# Designing an antibody Fv against a Rieske domain-containing protein

The target is a Rieske domain-containing protein: MKKITDVKDLKRGASINFEHEGKSYILVKTNNGRIVAYNSVCPHEGGEIVWDGALNKLLCECHLSIFNVDDGSVYKFSSVFDKMDNLTGLKLKIDDNQDIFLI

The starting antibody, with VH and VL each numbered sequentially: VH: EVQLQESGPGLAKPSQTLSLTCSVTGSSVSINRWNWIRKFPGNKLEYMGYISRRGNIYYNPSLKSQISITRDTSKNHYYLQLNSVTTEDTATYYCARRADNNAFQKVWGTGTTVTVSS VL: DIVLTQSPASLPVSLGQRATISCRASKSLDSYLIDSLHWYQQKPGQPPKPLIYLASLLVSGVPARFSGSGSGTDFTLNIHPVEEEDAATYYCQHQADNLYTFGGGTKLEIK

Predicted structure:
């Protein structure tokens, strides 16, 4: 179980990138205060997934595919692709010390 | 607050290598995408390239044979090198990083002007 | 590769009037399903400041007198009413596939 950060260090509308076992992840505290995490590598062609607080969405920096932050489902994707997979959500735990862990 | 400050030679001669430094405070160069952009005397802007959070490097194809972008995480700097410059490389050079909560906005440095002349 | 053509190159406007700036893309941006077309303001001695992103979304802190519209190949920045502080050069910019293209700029002048 990997500690990512303390809840108080993650502000609404902010994101943190972290590494675990050689893989890249993104942790987001959404505009509604939900805490979610996803693999930060785009399902198609490996682009970087980034957070946009104004849209309240996750996006691929390279191809502008857009994902719903709450469940990782595809919102829109570039017409150059036939299909796009959802982002895979990660399981999180917040302990009594208000620390956020990846399970 | 994040601050970016470019520094460079001010003057360069044709055929020389131009080296610029972006000094970063308030953020680590290892956590974001770091960009170089230049503005020519006619007010045209040109995107030059970036180094990503994971260290991947991308260059504008028109510059690919001349450009190198690197970073030094211990100094919290990133760099632009442009080989074999000509008078057409006279410009104001900006470093910029992606904003924390917006995929398309950038935080810019103040710019440094380089004149390439004989 | 996409070329952005801005018009006019220079735009004199009276205070309180509407300024309209055009950006035309050499290829339709519809293939991205999101119009990745952004607008910047640049005043002398300052770096560019973002105004509008994704054609029509106002950047936080930018006054509501700025608006963006358009799709496909034709995009517009509107400023209404024009105020003295709006004198600047305005750029459109497209970003996709790790490539960035700027328009040639439009200099807005208060007459």
């Amino acid at each position: 179980m990997k500690k990512i950060t303390d809840v108080k260090d993650l502000k609404r509308g902010a994101s943190i990138n972290f590494e675990h076992e050689g893989k890249s992840y993104i942790l987001v505290k959404t505009n509604n205060g939900r805490i979610v995490a996803y693999n930060s590598v785009c399902p198609h062609e490996g682009g970087e997934i980034v957070w946009d607080g104004a849209l309240n969405k996750l996006l691929c920096e390279c191809h502008l595919s857009i994902f719903n932050v709450d469940d990782g489902s595809v919102y829109k994707f570039s017409s150059v692709f036939d299909k796009m997979d959802n982002l895979t959500g990660l399981k999180l735990k917040i302990d009594d010390n208000q620390d956020i862990f990846l399970i | 607050e994040v601050q970016l400050q470019e520094s460079g030679p001010g003057l360069a001669k044709p055929s020389q290598t131009l080296s610029l430094t972006c000094s970063v405070t308030g953020s680590s160069v290892s956590i974001n995408r770091w960009n170089w952009i230049r503005k020519f005397p006619g007010n045209k802007l040109e995107y030059m390239g970036y180094i990503s959070r994971r260290g991947n490097i991308y260059y504008n194809p028109s510059l690919k044979s001349q450009i190198s972008i690197t970073r030094d995480t211990s100094k919290n700097h990133y760099y632009l090198q442009l080989n074999s410059v000509t008078t057409e490389d006279t410009a104001t050079y900006y470093c910029a990083r992606r904003a924390d909560n917006n995929a398309f906005q950038k935080v810019w440095g103040t710019g440094t002007t380089v004149t390439v002349s004989s | 590769d996409i070329v952005l053509t801005q018009s006019p190159a220079s735009l004199p406007v009276s205070l309180g009037q509407r300024a309209t700036i055009s950006c035309r893309a050499s290829k339709s941006l519809d293939s991205y399903l999101i119009d990745s077309l952004h607008w910047y303001q640049q005043k002398p001695g300052q770096p560019p400041k973002p105004l509008i992103y994704l054609a029509s979304l106002l950047v936080s802190g930018v006054p509501a007198r700025f608006s963006g519209s358009g799709s496909g190949t034709d995009f517009t920045l509107n400023i209404h009413p024009v105020e003295e502080e709006d004198a600047a050069t305005y750029y459109c910019q497209h970003q996709a596939d790790n490539l960035y293209t700027f328009g040639g700029g439009t200099k807005l002048e208060i007459k």

All structures and binding effects here are computed estimates that would need confirming by experiment.

## VH Ile57Thr with VL Tyr32Gly, Asp97Asn and Asn98Arg

In CDR-L3, VL Asp97 shares a backbone hydrogen bond with target Cys62, which VL Asn98 grazes. VL Tyr32 brushes target Leu64, and VH Ile57 has no lasting contact. What does changing all four do?

The mutant is predicted to bind better and becomes the parent sequence. VL Asn97 keeps the backbone bond and adds a hydrogen bond to target His63, while VL Arg98 rests on target Cys62 and forms a salt bridge with target Glu45. A more positive loop plausibly suits this acidic neighbourhood, though no single change can be credited.

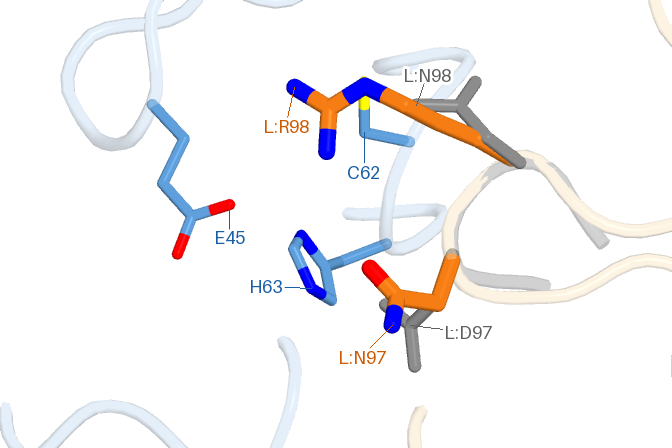
VL Asp97Asn and Asn98Arg, with old side chains gray, new ones orange, and target Glu45, Cys62 and His63 blue. The close-ups each come from a single predicted structure, whose polar contacts are dashed; the text counts only contacts that most of the models share.

## VH Ala103Tyr with VL Ile34Leu and Ala96Glu

VH Ala103 in CDR-H3 touches target Asp52 and bonds to it through the backbone. VL Ile34 lies against target Ile66, and VL Ala96 skims target Cys62. How do their replacements fare?

The modelled interaction gets much weaker, and the parent sequence stays. No reliable binding arrangement emerges, so contacts cannot show which change is responsible.

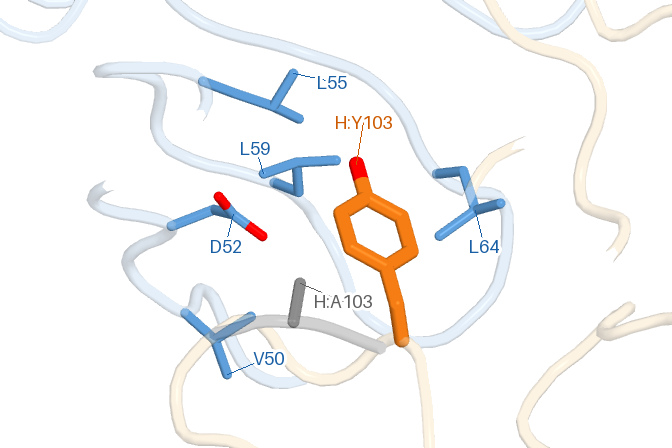
VH Ala103Tyr overlaid on the earlier design's pose, near target Val50, Asp52 and Leu59.

## VH Arg98Lys and Asn101Met with VL Ile34Arg

VH Arg98 touches target Val50 and pairs with target Glu61, while VH Asn101 hydrogen-bonds to the target backbone at Ser15 and Gly53. What if both change, along with VL Ile34 beside target Ile66?

This mutant is far less likely to bind, by the model, and is dropped. Its placement is uncertain, but methionine cannot reproduce asparagine's side-chain hydrogen bonding, and a charge may sit poorly against target Ile66.

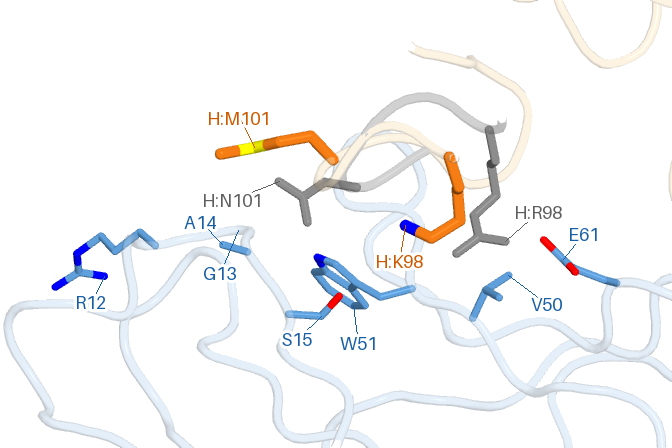
VH Asn101Met and Arg98Lys with target Ser15, Val50 and Glu61.

## VH Trp34Ala and Ala103Tyr with VL Leu33Gly

VH Trp34 has no stable target contact, VH Ala103 meets target Asp52, and VL Leu33 lies against target Leu64, Ser65 and Lys76 through Ser78. What comes of shrinking two side chains and enlarging one?

The changes are predicted to boost binding and enter the parent sequence. VL Gly33 gives up the leucine's contacts, but VH Tyr103 spreads over target Val50, Asp52, Leu59, Glu61 and Leu64. Covering this largely hydrophobic patch probably helps, although the earlier mutant with this tyrosine shows that accompanying changes matter.

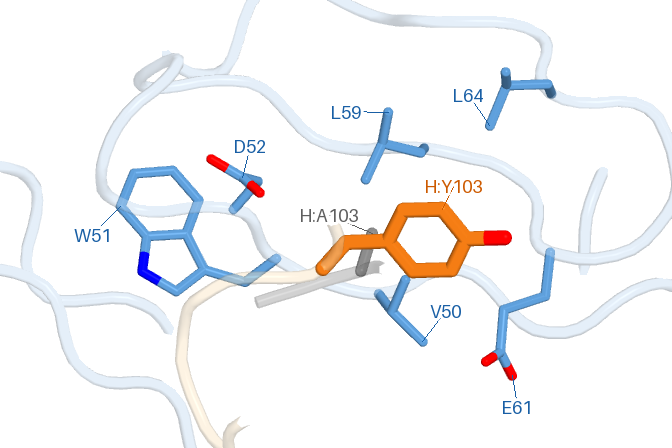
VH Ala103Tyr with target Val50, Asp52, Leu59, Glu61 and Leu64.

## VH Asn101Tyr and Tyr103Phe with VL Ile34Leu

VH Asn101 bonds to target Ser15 and Gly53, VH Tyr103 covers the hydrophobic patch, and VL Ile34 now touches target Tyr75 and Lys76. How does binding respond to one new ring and two conservative swaps?

The mutant is predicted to bind much worse and is discarded. VH Phe103 keeps most of the tyrosine's contacts, but VH Tyr101 settles on target Gly53 and Ala54 without the bond to target Ser15. A bulky ring may fit poorly where the small amide links two target segments.

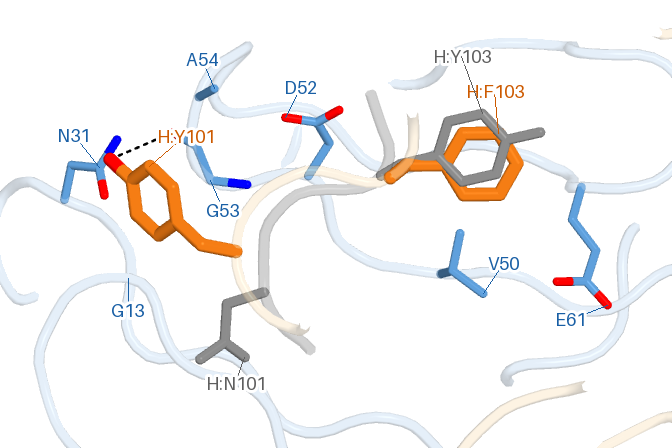
VH Tyr103Phe and Asn101Tyr with target Val50, Asp52, Gly53 and Ala54.

## VH Asn102Ser and Gln105Leu with VL Leu57Val

VH Asn102 only skims target Trp51 through Ala54, VL Leu57 brushes target Leu55, and VH Gln105 has no lasting contact. Does changing such lightly engaged residues matter?

The set is predicted to diminish binding, so it is left behind. VH Ser102 gains a backbone bond to target Trp51, and VL Val57 rests on target Leu55. However, VH Asn101 loses its packing against target Gly13 and Ala14, and VH Arg54 its salt bridge, which may outweigh the gains.

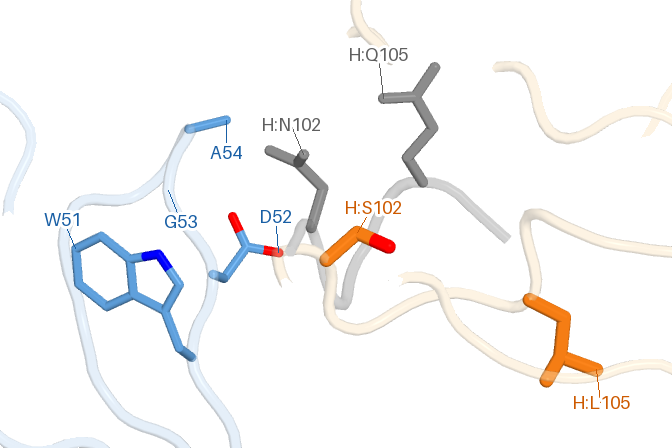
VH Asn102Ser and Gln105Leu with target Trp51 through Ala54.

## VH Asn102Tyr with VL Leu57Arg and Asn97Phe

VL Asn97 hydrogen-bonds to target His63, while VH Asn102 and VL Leu57 graze the target between Trp51 and Leu55. What happens with larger side chains at all three?

Binding becomes far less likely, by the model, and the parent sequence stands. VL Phe97 lies against target His63 and Phe81 without the hydrogen bond, VH Tyr102 reaches target Val50, and the antibody shifts. The combined bulk may force that movement.

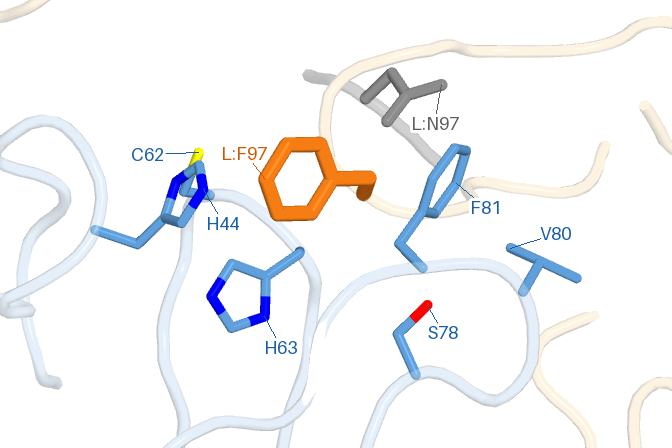
VL Asn97Phe with target Cys62, His63 and Phe81.

## VH Ile31Leu, Arg53Met and Tyr103Ser

VH Arg53 in CDR-H2 pairs with target Glu48 and touches target Asn17, which VH Ile31 brushes. VH Tyr103 spans the hydrophobic patch. Where does a mutant without that charge and ring land?

It is predicted to bind worse and is set aside. VH Leu31 gains a backbone bond to target Asn17, but VH Met53 cannot form the salt bridge, and VH Ser103 touches only target Val50. Lost charge pairing and coverage are both likely costs.

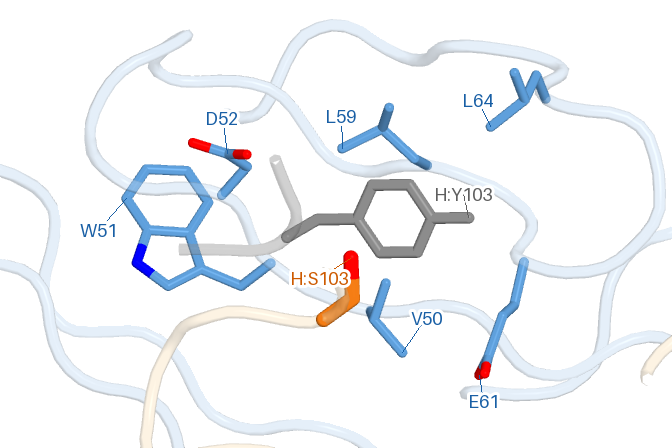
VH Tyr103Ser with target Val50, Asp52, Leu59 and Leu64.

## VH Asn101Asp, Asn102Gly and Tyr103Phe

These CDR-H3 neighbours respectively bond to target Ser15 and Gly53, skim target Trp51 through Ala54, and cover the hydrophobic patch. What follows from changing them together?

The modelled interaction gets far weaker, and none is kept. VH Phe103 retains the tyrosine's contacts, whereas VH Asp101 loses both hydrogen bonds. An acid near target Asp52 may be repelled, and glycine may loosen the loop.

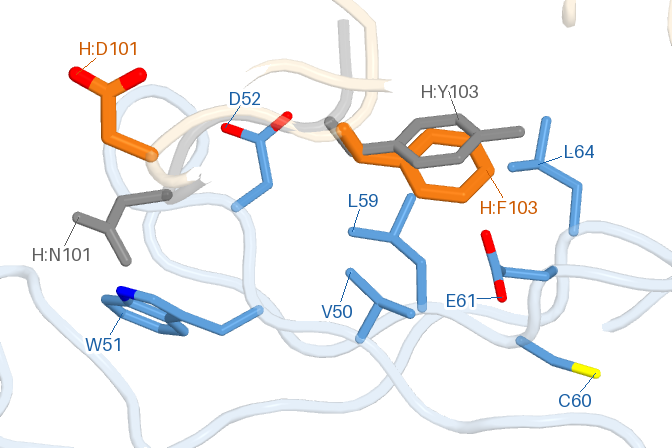
VH Tyr103Phe and Asn101Asp with target Val50, Asp52, Leu59 and Glu61.

## VH Ile31Val and Asn102Tyr with VL Tyr53Lys and Leu54Phe

VL Leu54 rests on target Leu55. The others touch lightly: framework VL Tyr53 at target Ala54 and Leu55, VH Ile31 at target Asn17, and VH Asn102 around target Asp52. How does this combination do?

By the model it is less likely to bind, leaving the parent sequence unchanged. VL Lys53 forms a salt bridge with target Asp52, and VL Phe54 extends to target Leu59. Losses elsewhere, including the bridge from VH Arg54 to target Glu48, may offset these, but the contacts give no clear explanation.

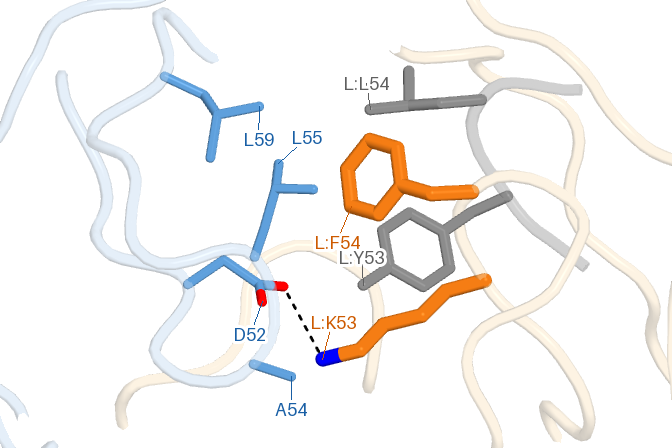
VL Leu54Phe and Tyr53Lys with target Asp52, Ala54, Leu55 and Leu59.

## VH Arg33Ala and Phe104His with VL Ser31Asp

VH Arg33 in CDR-H1 pairs with target Glu61, VH Phe104 lies on target Leu59 and Leu64, and VL Ser31 bonds to the target backbone at Phe77 and Ser79. What is the net effect of replacing them?

The changes are predicted to diminish binding and are dropped. VL Asp31 gains a salt bridge to target Lys76, but VH Ala33 loses one and VH His104 leaves the leucines. The new charge pair apparently cannot repay those losses.

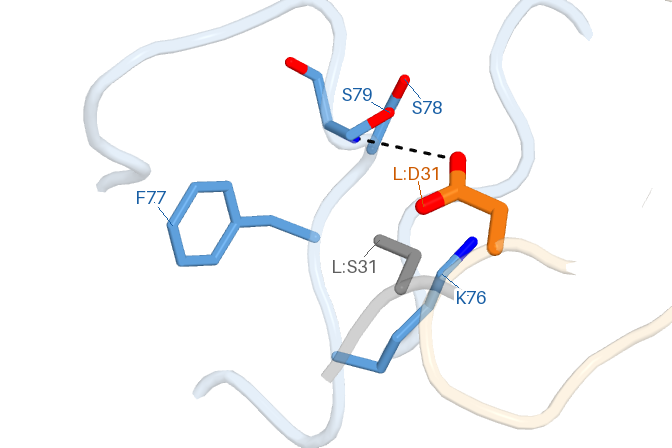
VL Ser31Asp with target Lys76 through Ser79.

## VH Arg33Thr and Arg54Asn with VL Leu54Ala

VH Arg33 and Arg54 form salt bridges with target Glu61 and Glu48, respectively, and VL Leu54 meets target Leu55. What do shorter, neutral side chains do here?

The mutant is predicted to bind far worse and goes no further. VH Thr33 hydrogen-bonds to both glutamates, but the other two new residues hardly reach the target, and the antibody repositions. Neutral hydrogen bonds seem a poor substitute for charge pairing on this surface.

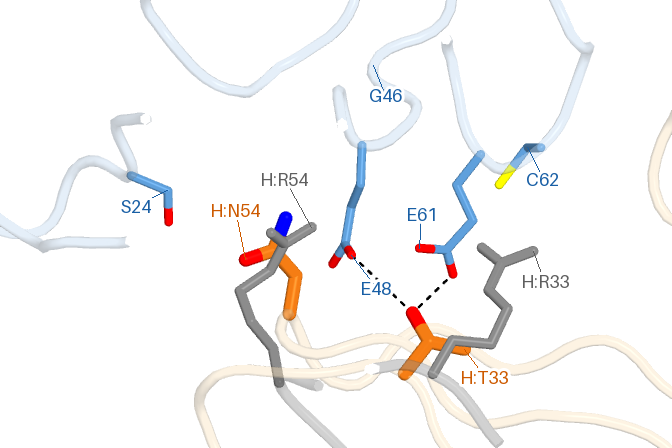
VH Arg33Thr and Arg54Asn with target Ser24, Glu48 and Glu61.

## VH Arg33Lys and Asn102Ser with VL Leu54Met

VH Arg33 pairs with target Glu61, VH Asn102 grazes target Trp51 through Ala54, and VL Leu54 touches target Leu55. What if each replacement stays in the same chemical class?

The modelled interaction becomes much weaker, so the parent sequence remains. VL Met54 keeps its contact, VH Ser102 has no steady partner, and VH Lys33 touches target Glu61 without a salt bridge. Arginine's reach and forked tip may matter beyond its charge.

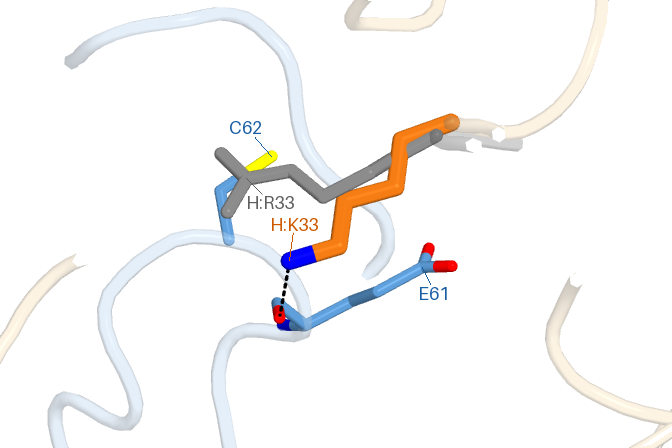
VH Arg33Lys with target Glu61 and Cys62, the old binder overlaid on the new pose.

## VH Arg53His, Asp100Leu and Phe104Arg with VL Ile34Trp

VH Arg53 pairs with target Glu48, VH Asp100 brushes target Ser15, VH Phe104 covers target Leu59 and Leu64, and VL Ile34 meets target Tyr75 and Lys76. How does rearranging charge and bulk play out?

The mutant is much less likely to bind, by the model, and is discarded. It finds no dependable placement, so reasons are tentative, but arginine is an unlikely partner for two leucines.

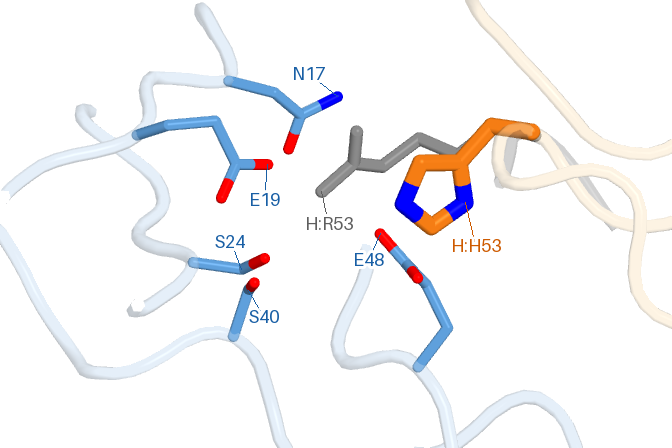
VH Arg53His overlaid on the earlier design's pose, near target Asn17, Glu19 and Glu48.

## VH Asn32Ala with VL Asp30Gly and Ala96Leu

Neither VH Asn32 nor VL Asp30 holds a steady target contact, and VL Ala96 only skims target Cys62. Do changes at these positions register?

The modelled interaction gets stronger, and this mutant becomes the parent sequence. The new residues hardly touch the target, yet hydrogen bonds appear from VH Arg53 to target Ser24 and from VH Asn102 to the target backbone at Gly53 and Ala54. The benefit may be indirect, through loop shape or reduced negative charge.

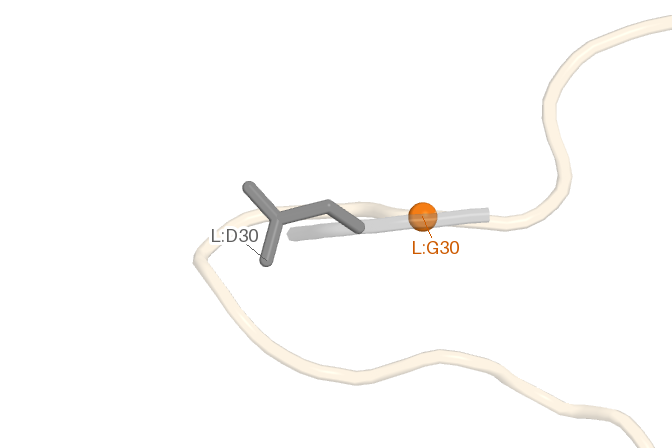
VL Asp30Gly, with no target residue close enough to draw.

## VH Arg33Thr with VL Gly30Phe, Ser31Asp and Asn97Ile

VH Arg33 pairs with target Glu61, and VL Asn97 bonds to target His63. VL Ser31 bonds to target Ser79, which VL Gly30 grazes. Which way do these four changes move binding?

They are predicted to diminish it and are not kept. VL Asp31 adds a hydrogen bond to target Ser79, but VH Thr33 replaces a salt bridge with a hydrogen bond and VL Ile97 loses target His63. Those losses probably dominate.

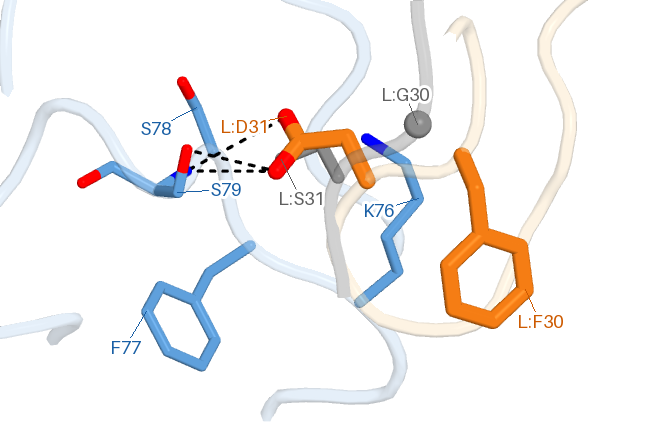
VL Ser31Asp and Gly30Phe with target Lys76 through Ser79.

## VH Phe104Pro and Lys106Asp with VL Asn97Asp

VH Phe104 covers target Leu59 and Leu64 and bonds through its backbone to target Asp52. VL Asn97 bonds to target His63, while VH Lys106 has no lasting contact. What do a proline and two acids bring?

This mutant is predicted to bind worse and is set aside. VH Pro104, lacking both an aromatic ring and a backbone NH, loses the packing and the bond, and VL Asp97 only brushes target His63. Extra negative charge may also count against it.

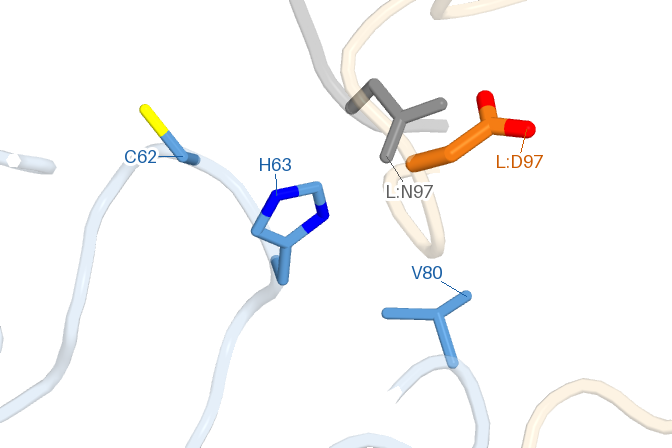
VL Asn97Asp with target Cys62, His63 and Val80.

## VH Tyr103Val with VL Leu57Ile and Asn97Gly

VH Tyr103 spans the hydrophobic patch, VL Leu57 grazes target Leu55, and VL Asn97 bonds to target His63. What results from trimming two side chains and reshaping another?

The modelled interaction gets far weaker, and the parent sequence is retained. VH Val103 keeps target Val50 and Asp52 but misses target Leu59, Glu61 and Leu64. VL Gly97 makes a backbone bond to target Cys62 but none to target His63. Both residues appear too small for their sites.

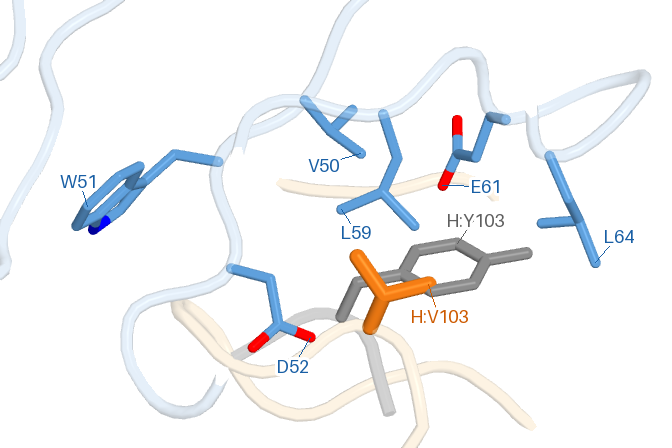
VH Tyr103Val with target Val50, Asp52, Leu59, Glu61 and Leu64.

## The resulting design and what the target favors

The best design carries VH Asn32Ala, Trp34Ala, Ile57Thr and Ala103Tyr, with VL Asp30Gly, Tyr32Gly, Leu33Gly, Ala96Leu, Asp97Asn and Asn98Arg. It is predicted to bind far better than the starting antibody.

Its sequence is: VH: EVQLQESGPGLAKPSQTLSLTCSVTGSSVSIARANWIRKFPGNKLEYMGYISRRGNTYYNPSLKSQISITRDTSKNHYYLQLNSVTTEDTATYYCARRADNNYFQKVWGTGTTVTVSS VL: DIVLTQSPASLPVSLGQRATISCRASKSLGSGGIDSLHWYQQKPGQPPKPLIYLASLLVSGVPARFSGSGSGTDFTLNIHPVEEEDAATYYCQHQLNRLYTFGGGTKLEIK

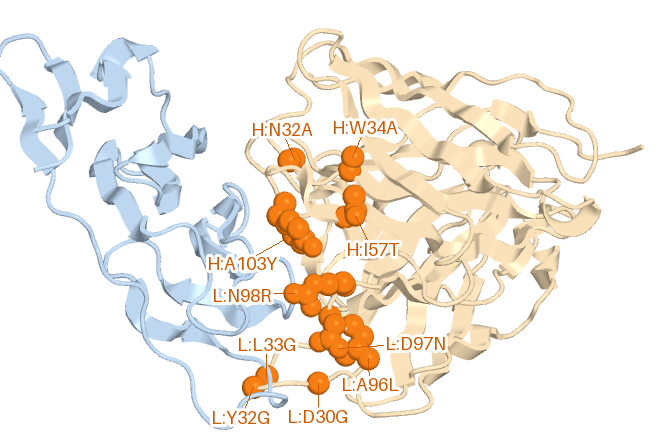
The final complex, with the target pale blue, the binder pale orange, and side chains that differ from the start as orange spheres.

Because changes come in groups, preferences at single positions remain inferences. The predictions favor an aromatic centre, with VH Tyr103 and Phe104 covering target Val50, Leu59 and Leu64. Beside it, they favor arginines at VH 33, 53 and 54, which in the final design pair with target Glu61, Glu48 and Glu19, respectively.

Small polar side chains suit the surrounding hydrogen bonds: VH Asn101 and Asn102 to the target backbone at Ser15, Gly53 and Ala54, VL Asn97 to target His63, and VL Ser31 to target Ser79. VL Ile34 supplies compact packing against target Ile66 and Lys76.

The predictions argue against removing those arginines, shrinking the central rings, or adding acids near the target's acidic residues. Above all, they favor keeping VH Asn101 and VL Ile34, since every mutant that replaces either is predicted to bind far worse.